Side-Chain Substitutions in a Minibinder for a Lactobacillus FMN-Binding Domain

The starting design is a 65-residue minibinder that lays two helices against an FMN-binding domain-containing protein from Lactobacillus. All structures and binding effects described here are inferred by computation, not observed by experiment.

Target sequence: MKFKSGSYSSELEKPVKLKADVEIKNNQITDVKLSSAKGERKIEPELEAEFKGQIVSAQSVNIDGISSASILTKAVKSVVGNALAQARLDEESK

Starting binder sequence: MRKLSKREIRRIKRRLRRLERRIDRLTAILDAGTSSYRMERIYERRLDNAQSTYLDLQNILAANQ

Predicted complex (target, then binder):
């Protein structure tokens, strides 16, 4: 088993301000939500859905992302990766 | 809802490329740090503005696909 079931959140301010909320059930990434780290701007639902779809399909942050959004893709991979690191069963979480 | 012409899409994508380079530069400046409190605040404001514009334009492209 690679991931502990639960809800995990991470945020970062660079390269863009982004927050990710990741849901894991039965060792599966089941949901990824993306928002502005300060909550003042929204992420277009189609952008969120594209990243969620790629991450859920890959069960990792090893994704192609969106070619016209390379900085946003980097931020998504980083902030989701940080959330997943909190869920890993084979590493000490603190 | 609103449809963008191919010319408008190309212009937005070009703007996004410039913003990505600007965000990378400002991020590097802030990560390296400055000895001036005033300059740090200026760079933080510039980065915040660039990030906001970047996200707005990405949202516009996504909404008009």
């Amino acid at each position: 088993m690679k991931f502990k079931s639960g809800s995990y959140s991470s945020e970062l301010e660079k390269p863009v301000k982004l927050k990710a909320d990741v849901e894991i059930k039965n060792n599966q990434i089941t949901d990824v939500k993306l928002s502005s780290a300060k909550g003042e701007r929204k992420i277009e639902p189609e952008l969120e859905a594209e990243f969620k779809g790629q991450i859920v399909s890959a069960q990792s942050v090893n994704i192609d992302g969106i070619s016209s959004a390379s900085i946003l893709t980097k931020a998504v991979k980083s902030v989701v990766g940080n959330a997943l690191a909190q869920a890993r069963l084979d590493e000490e979480s603190k | 809802m609103r449809k963008l012409s191919k010319r408008e899409i190309r212009r937005i994508k070009r703007r996004l490329r410039r913003l990505e380079r600007r965000i990378d530069r400002l991020t590097a400046i802030l990560d390296a740090g400055t000895s001036s409190y005033r300059m740090e605040r200026i760079y933080e404001r510039r980065l915040d503005n660039a990030q906001s514009t970047y996200l707005d334009l990405q949202n516009i492209l996504a909404a008009n696909q």

The binder's first helix touches the target's Lys14–Pro15 loop and reaches its Ser70 and Ile71. The second helix runs along the same loop, crosses the target's Val16, Ile71 and Leu72, and continues past its Arg41–Glu44 loop to a helix bearing the target's Leu47. Each mutant is compared with the template, the best design up to that point. Substitutions are always in the binder.

1. Arg17 to Glu and Glu20 to Ser are made in the first helix. Arg17 has no steady contact, while Glu20 hydrogen-bonds to the target's Ser70 side chain and Ser70–Ile71 backbone and rests against Ile71. Per the model, the pair probably lowers affinity greatly. No reliable pose emerges. Serine is likely too short to replace the glutamate, although the charge reversal at position 17 may contribute.

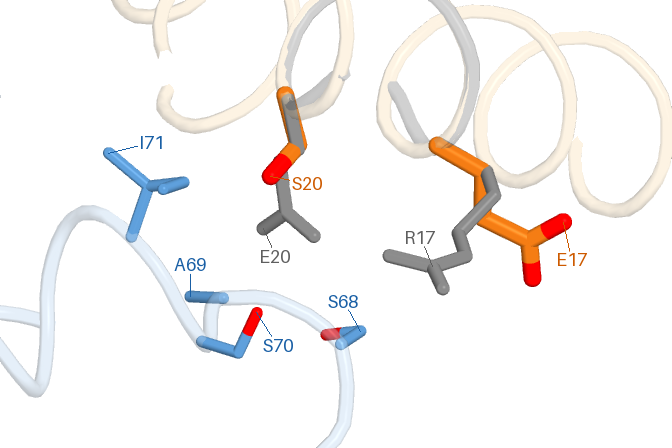
Glu20 to Ser and Arg17 to Glu, laid onto the template's pose near the target's Ser68–Ile71, with old side chains gray, new ones orange and target residues blue. In every panel, a dashed line is a polar contact in that particular model; only those that persist from model to model count as bonds in the text.

2. Asp31 to His replaces a first-helix salt bridge partner of the target's Lys14, and Ser52 to Thr replaces a second-helix residue hydrogen-bonded to the target's Arg41. Following these substitutions, predicted binding is reduced. His31 has no steady partner, and Thr52 only grazes the arginine. Either lost polar contact could be responsible.

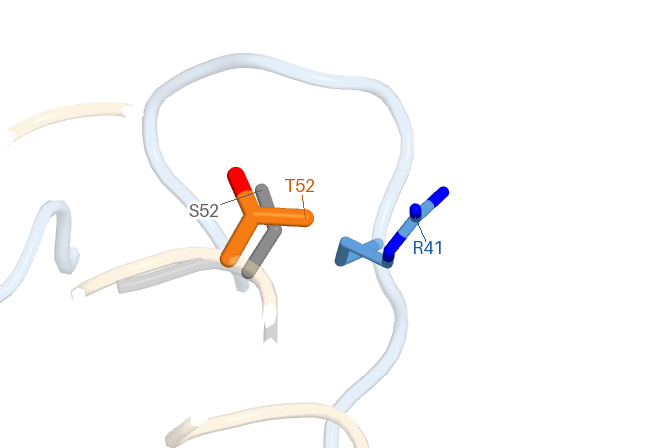
Ser52 to Thr, with the target's Arg41.

3. Ala62 to His alters the end of the second helix, where the alanine lies against the target's Glu44 and Leu47. Were the binder to take on this substitution, the predicted result would be a large loss of binding. The complex has no dependable pose, suggesting that a space suited to a methyl group cannot hold a ring.

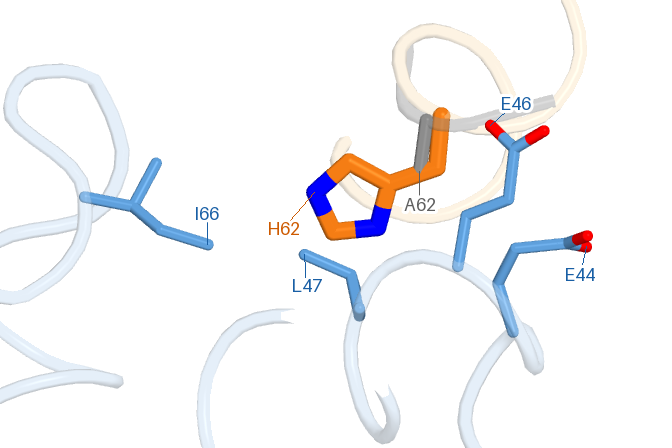
Ala62 to His, laid onto the template's pose beside the target's Glu44, Glu46, Leu47 and Ile66.

4. Gln51 to Asp changes a second-helix residue that hydrogen-bonds to the backbone of the target's Glu13 and Pro15 and leans on its Val16. Here, predicted binding suffers severely. Asp51 keeps the valine contact but bonds to the backbone of the target's Lys17 instead. Being shorter and unable to donate hydrogen bonds, aspartate probably cannot grip the loop as the amide does.

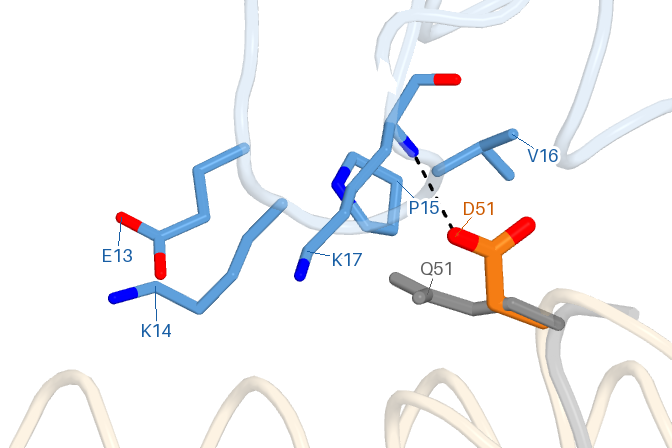
Gln51 to Asp, with the target's Glu13–Lys17 loop.

5. Ile23 to Leu modifies a first-helix residue resting on the target's Pro15. Per the model, this substitution probably boosts affinity. Leu23 lies against the target's Ile71 instead. Leucine branches farther from the backbone than isoleucine, which may suit this hydrophobic surface better. The mutant becomes the template.

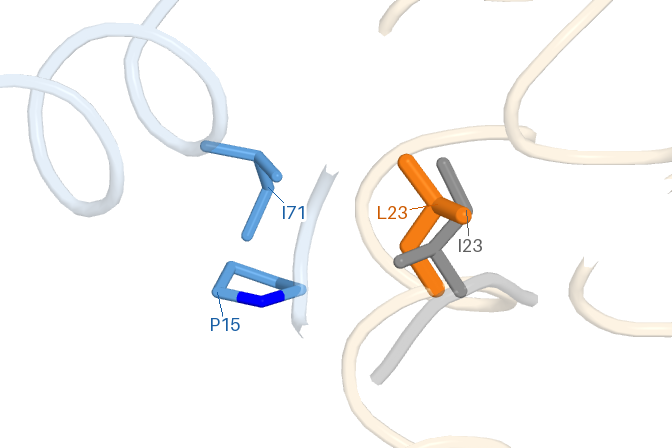
Ile23 to Leu, with the target's Pro15 and Ile71.

6. Leu16 to Ile and Ser52 to Asp affect residues that, in this template, only brush the target's Ser68 and Arg41, respectively. Following these substitutions, predicted binding is sharply reduced. The model cannot place the binder with confidence, and such slight original contacts do not explain why.

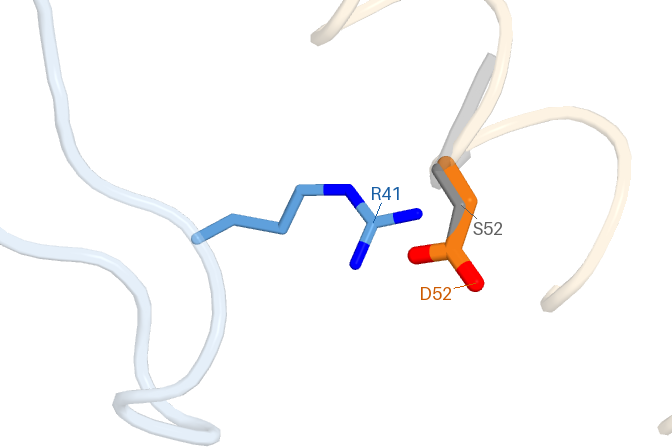
Ser52 to Asp, laid onto the template's pose beside the target's Arg41.

7. Glu20 to Ser is now made alone, at the residue that hydrogen-bonds to and nestles against the target's Ser70 and Ile71. With this substitution, the expected result is a large loss of binding. Again there is no reliable pose, so this change could by itself account for mutant 1. Backbone NH groups at the start of a helix are good partners for a carboxylate, and serine probably offers neither the reach nor the charge.

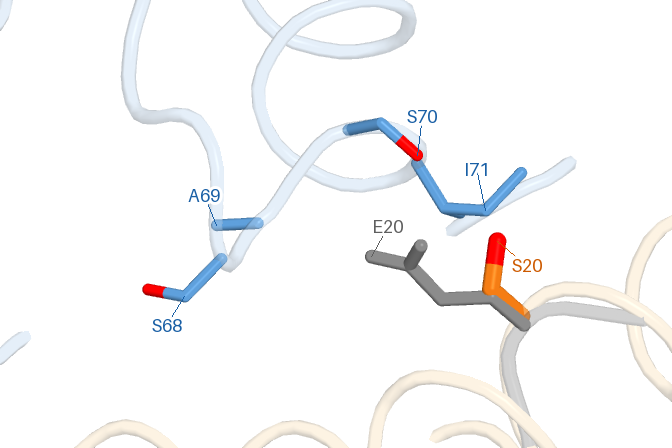
Glu20 to Ser, laid onto the template's pose near the target's Ser68–Ile71.

8. Arg17 to Glu, Thr27 to Glu and Ala62 to Gln are combined. Arg17 has no steady partner, first-helix Thr27 touches the target's Lys14, and Ala62 meets the target's Glu44 and Leu47. On the matter of these substitutions, modelled binding suffers badly. The binder adopts a different pose, with Gln62 touching and hydrogen-bonding to the target's Gly81 and neither new glutamate engaged. Crowding at position 62 would agree with mutant 3, but is not isolated here.

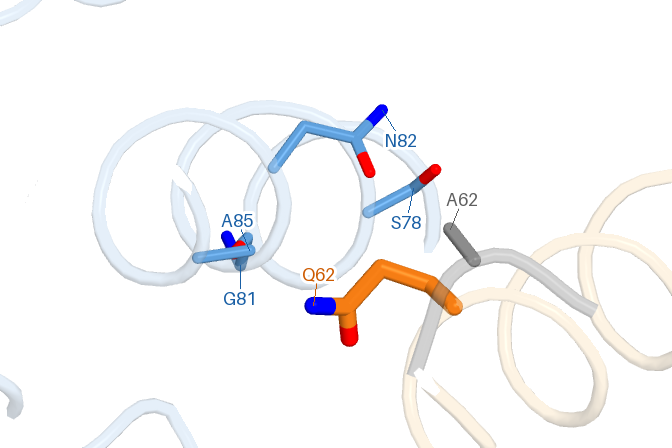
Ala62 to Gln, with the old binder laid onto the new pose near the target's Ser78, Gly81, Asn82 and Ala85.

9. Gln58 to Asn shortens a second-helix residue that hydrogen-bonds to the backbone of the target's Ser68 and touches its Ala69. Per the model, this probably lowers affinity. Asn58 gives up those contacts for the target's Leu72, and new packing by the binder's Gln51 and Asn59 does not compensate. The likely cost is a polar amide left against a hydrophobic surface without its hydrogen bond.

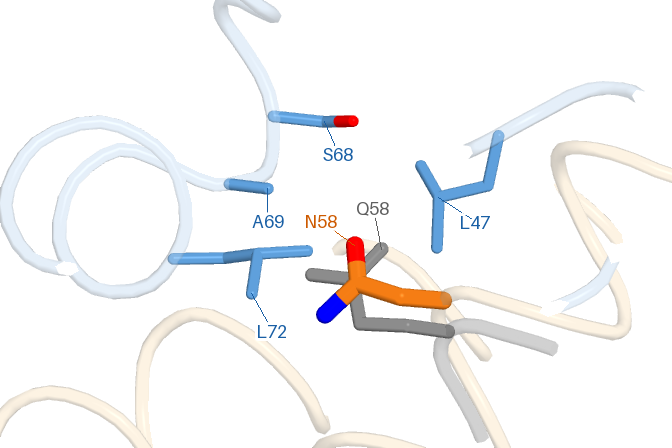
Gln58 to Asn, with the target's Leu47, Ser68, Ala69 and Leu72.

10. Leu16 to Ile and Ser52 to Asp return, joined by Gln58 to Val. The first two positions scarcely touch the target, while Gln58 engages its Ser68 and Ala69. Following these substitutions, predicted binding is enhanced. Val58 sits against the target's Leu47 and Ala69, Asp52 forms salt bridges with its Lys38 and Arg41, and Ile16 stays peripheral. Only the valine distinguishes this mutant from mutant 6, so it makes the difference in this combination, probably through nonpolar packing. All three substitutions enter the template.

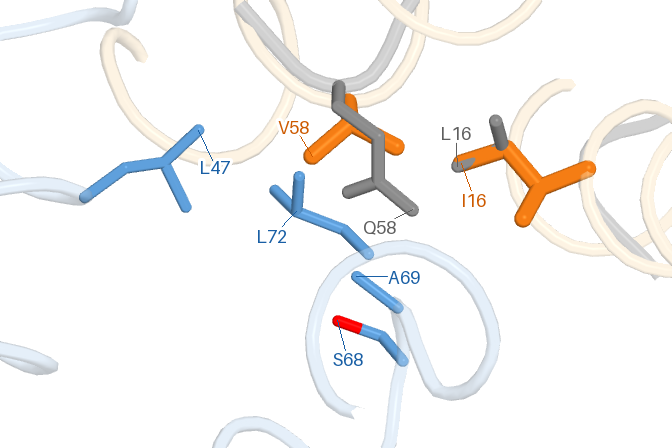
Gln58 to Val and Leu16 to Ile, with the target's Leu47, Ser68, Ala69 and Leu72.

11. Leu23 to Asn, Asp52 to Gln and Tyr54 to Gln introduce amides. Leu23 touches the target's Ile71, and Asp52 pairs with its Lys38 and Arg41. Tyr54, in the second helix, covers the target's Val16, Ile71 and Leu72 and hydrogen-bonds to the Leu72 backbone. Were the binder to take on all three, the predicted result would be a large loss of binding. No credible pose remains, plausibly because hydrophobic packing and charge pairing are removed together.

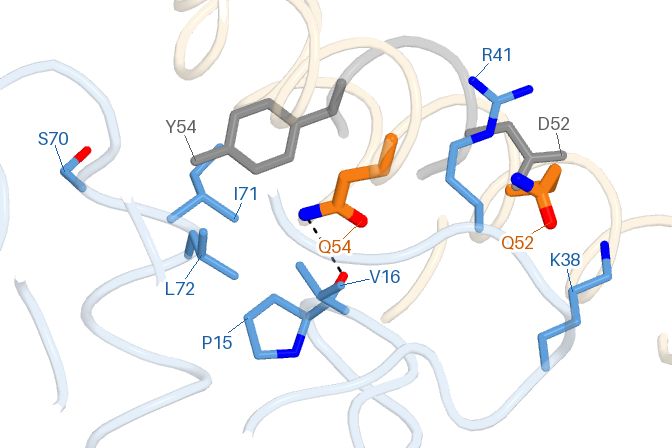
Tyr54 to Gln and Asp52 to Gln, with target residues including Val16, Lys38, Arg41, Ile71 and Leu72.

12. Leu47 to Ile and Asp56 to Ser lie in the second helix. The binder's Leu47 touches the target's Lys14, and Asp56 originally paired with the target's Arg41. In this mutant, predicted binding suffers greatly. Ile47 and Ser56 still touch those residues, but there is no salt bridge at position 56. The binder's Thr27 and Asp31 also lose the lysine, its Gln51 shifts from the target's Pro15 to Lys17, and its Asp52 nears the like-charged target Glu40. Either substitution might cause this wider disturbance.

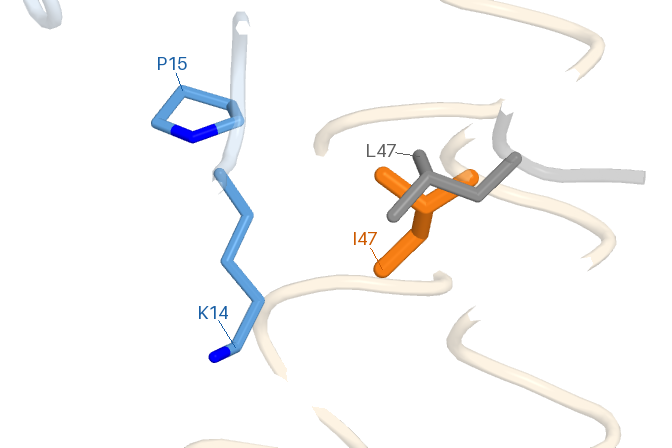
Leu47 to Ile, with the target's Lys14 and Pro15.

13. Leu30 to Trp, Asp31 to Glu and Asp52 to Ala are made together. First-helix Leu30 and Asp31 meet the target's Lys14, and Asp52 pairs with its Lys38 and Arg41. Per the model, the combination probably lowers affinity. Trp30 still touches Lys14, but Glu31 has no steady partner and Ala52 only skims Arg41. The binder's Thr27, Asp48 and Gln51 lose contacts too. Lost salt bridges are a likely cause, and keeping the charge at position 31 does not preserve its pairing here.

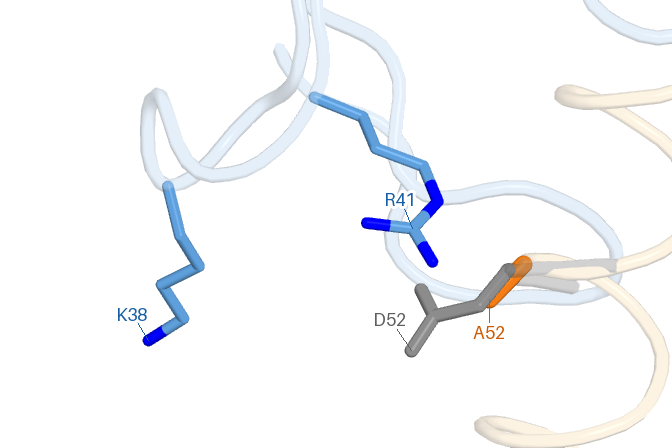
Asp52 to Ala, with the target's Lys38 and Arg41.

14. Thr27 to Ile replaces a residue touching the target's Lys14, and Leu55 to Met replaces a second-helix residue lying on the target's Arg41 and Ile43. Following these substitutions, computed binding is enhanced. Ile27 spans the target's Lys14 and Pro15, while Met55 turns to its Leu72. The binder's Gln51 gains a hydrogen bond to the target's Lys17, although Leu30 loses touch with Lys14. Better nonpolar packing at either position may explain the gain, and both substitutions join the template.

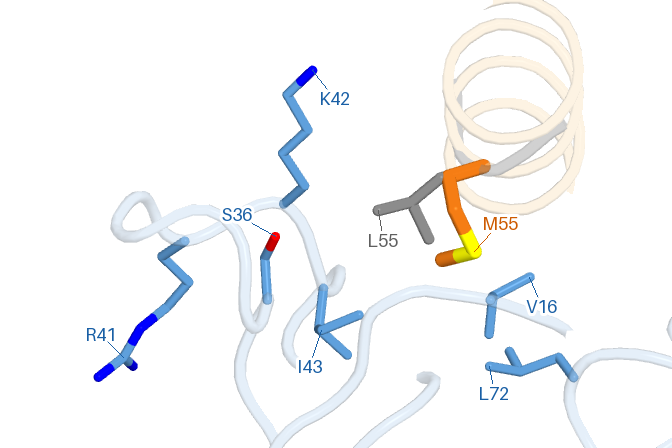
Leu55 to Met, with target residues including Val16, Arg41, Ile43 and Leu72.

15. Ile27 to Asp, Gln51 to Lys and Tyr54 to Met are combined. Ile27 and Gln51 hold the target's Glu13–Lys17 loop, while Tyr54 covers its Val16, Ile71 and Leu72. Were the binder to accept these changes, the expected result would be a steep loss of binding. No pose is found with confidence. Charge replacing a nonpolar contact, lysine approaching a lysine-bearing loop and loss of the tyrosine's backbone bonds could each contribute.

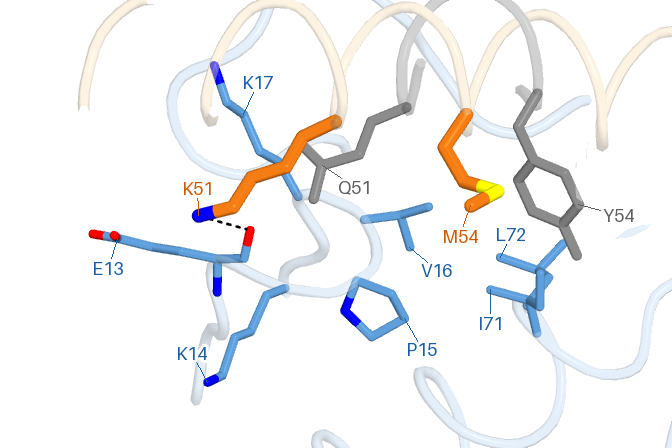
Gln51 to Lys and Tyr54 to Met, with the target's Glu13–Lys17 loop, Ile71 and Leu72.

16. Glu20 to Ser, Tyr54 to Trp and Ala62 to Gln alter residues that meet the target's Ser70–Ile71 backbone, its hydrophobic patch around Leu72, and its Glu44 and Leu47, respectively. On the matter of this combination, predicted binding suffers heavily. The pose is again unresolved. Since Ser20 alone has that effect in an earlier template, little can be inferred about tryptophan.

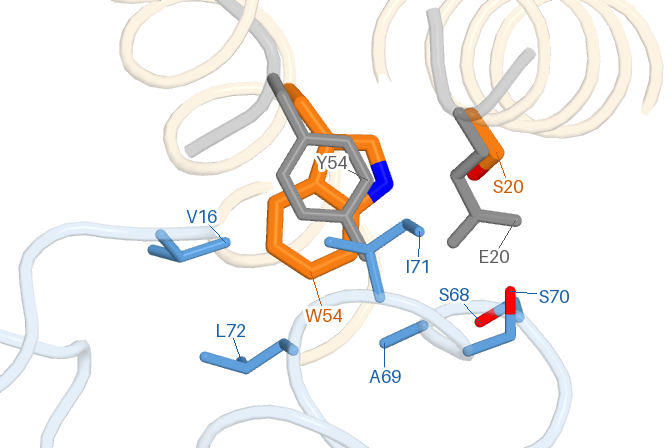
Tyr54 to Trp and Glu20 to Ser, with the target's Val16 and Ser68–Leu72.

17. Leu61 to Asn changes a residue near the end of the second helix that just brushes the target's Ser68. Per the model, this probably leaves affinity about the same. Asn61 hydrogen-bonds to the serine, but at the edge of an interface such a bond may merely replace one with water. The template is retained.

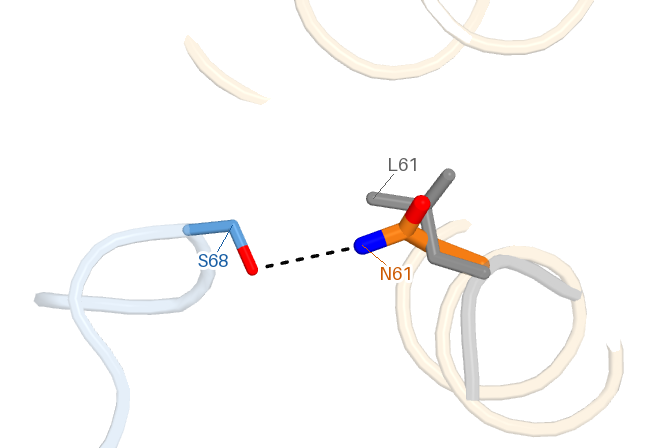
Leu61 to Asn, with the target's Ser68.

18. Ile27 to Arg, Asp31 to Phe and Asp52 to Glu are introduced. Ile27 lies on the target's Lys14 and Pro15, Asp31 pairs with that lysine, and Asp52 now pairs only with the target's Lys38. Following these substitutions, predicted binding is greatly reduced. Arg27 keeps only the proline contact, and neither Phe31 nor Glu52 engages steadily. Lost salt bridges and a new positive charge near the target's Lys14 are plausible causes.

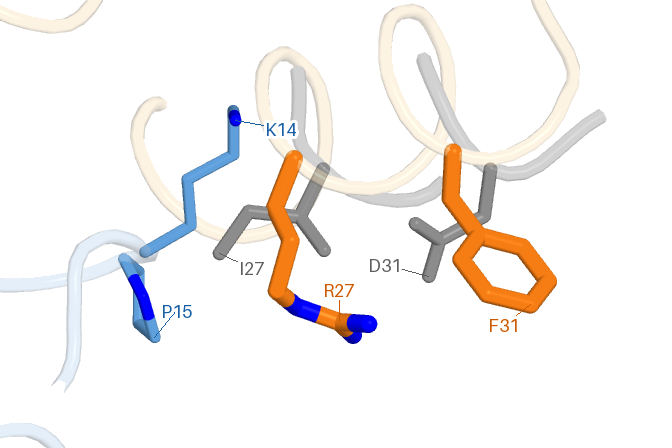
Ile27 to Arg and Asp31 to Phe, with the target's Lys14 and Pro15.

19. Glu20 to Tyr, Asp31 to Glu and Leu47 to Ile replace a partner of the target's Ser70 and Ile71 along with residues that meet its Lys14. Were the binder to take on these substitutions, the predicted result would be a large loss of binding. No trustworthy pose is obtained. Tyrosine lacks the carboxylate, as serine does, but the other two changes also appear in mutants predicted to bind less well, so the cause remains uncertain.

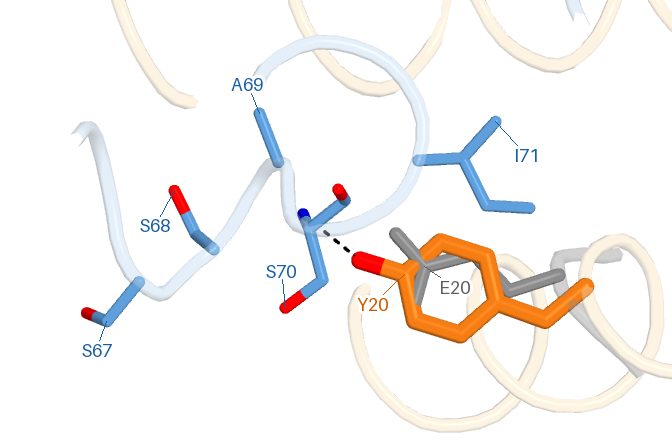
Glu20 to Tyr, with the target's Ser67–Ile71.

The best design overall is mutant 14, which carries Leu16 to Ile, Ile23 to Leu, Thr27 to Ile, Ser52 to Asp, Leu55 to Met and Gln58 to Val. It is predicted to bind far better than the starting design, and its interface is modelled with confidence.

Final binder sequence: MRKLSKREIRRIKRRIRRLERRLDRLIAILDAGTSSYRMERIYERRLDNAQDTYMDLVNILAANQ

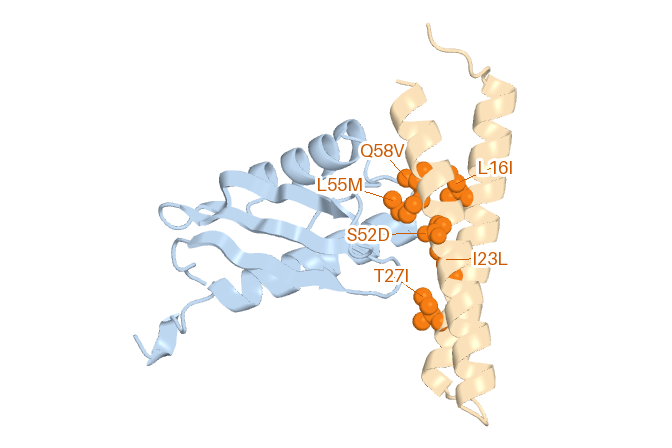
The whole final complex, with the target pale blue, the binder pale orange and side chains that differ from the start as orange spheres.

Against this target, the predictions favor a binder that secures exposed backbone with polar side chains. The clearest cases are Glu20, at the target's Ser70 and Ile71, and Gln51, along its Glu13–Lys17 loop. Tyr54 adds backbone hydrogen bonds while covering the target's Val16, Ile71 and Leu72, although it is never varied alone. Asn59, never varied at all, holds the backbone of the target's Lys42 and Glu44.

Around these residues, the predictions favor well-fitted nonpolar side chains: valine at position 58, a small alanine at 62, and the pairing of Ile27 with Met55. Leu23 is favored on its own, though its contact is not evident in the final interface. The binder's Asp31, Asp48 and Asp52 complement the target's Lys14, Lys17 and Lys38, while position 61 tolerates either leucine or asparagine.

The changes to avoid, according to the predictions, are serine at position 20, aspartate at 51, asparagine at 58 and bulk at 62. Combinations that put charge at position 27, replace Tyr54 or Asp31, or exchange the binder's Leu47 for isoleucine are also disfavored, though their separate effects are unknown.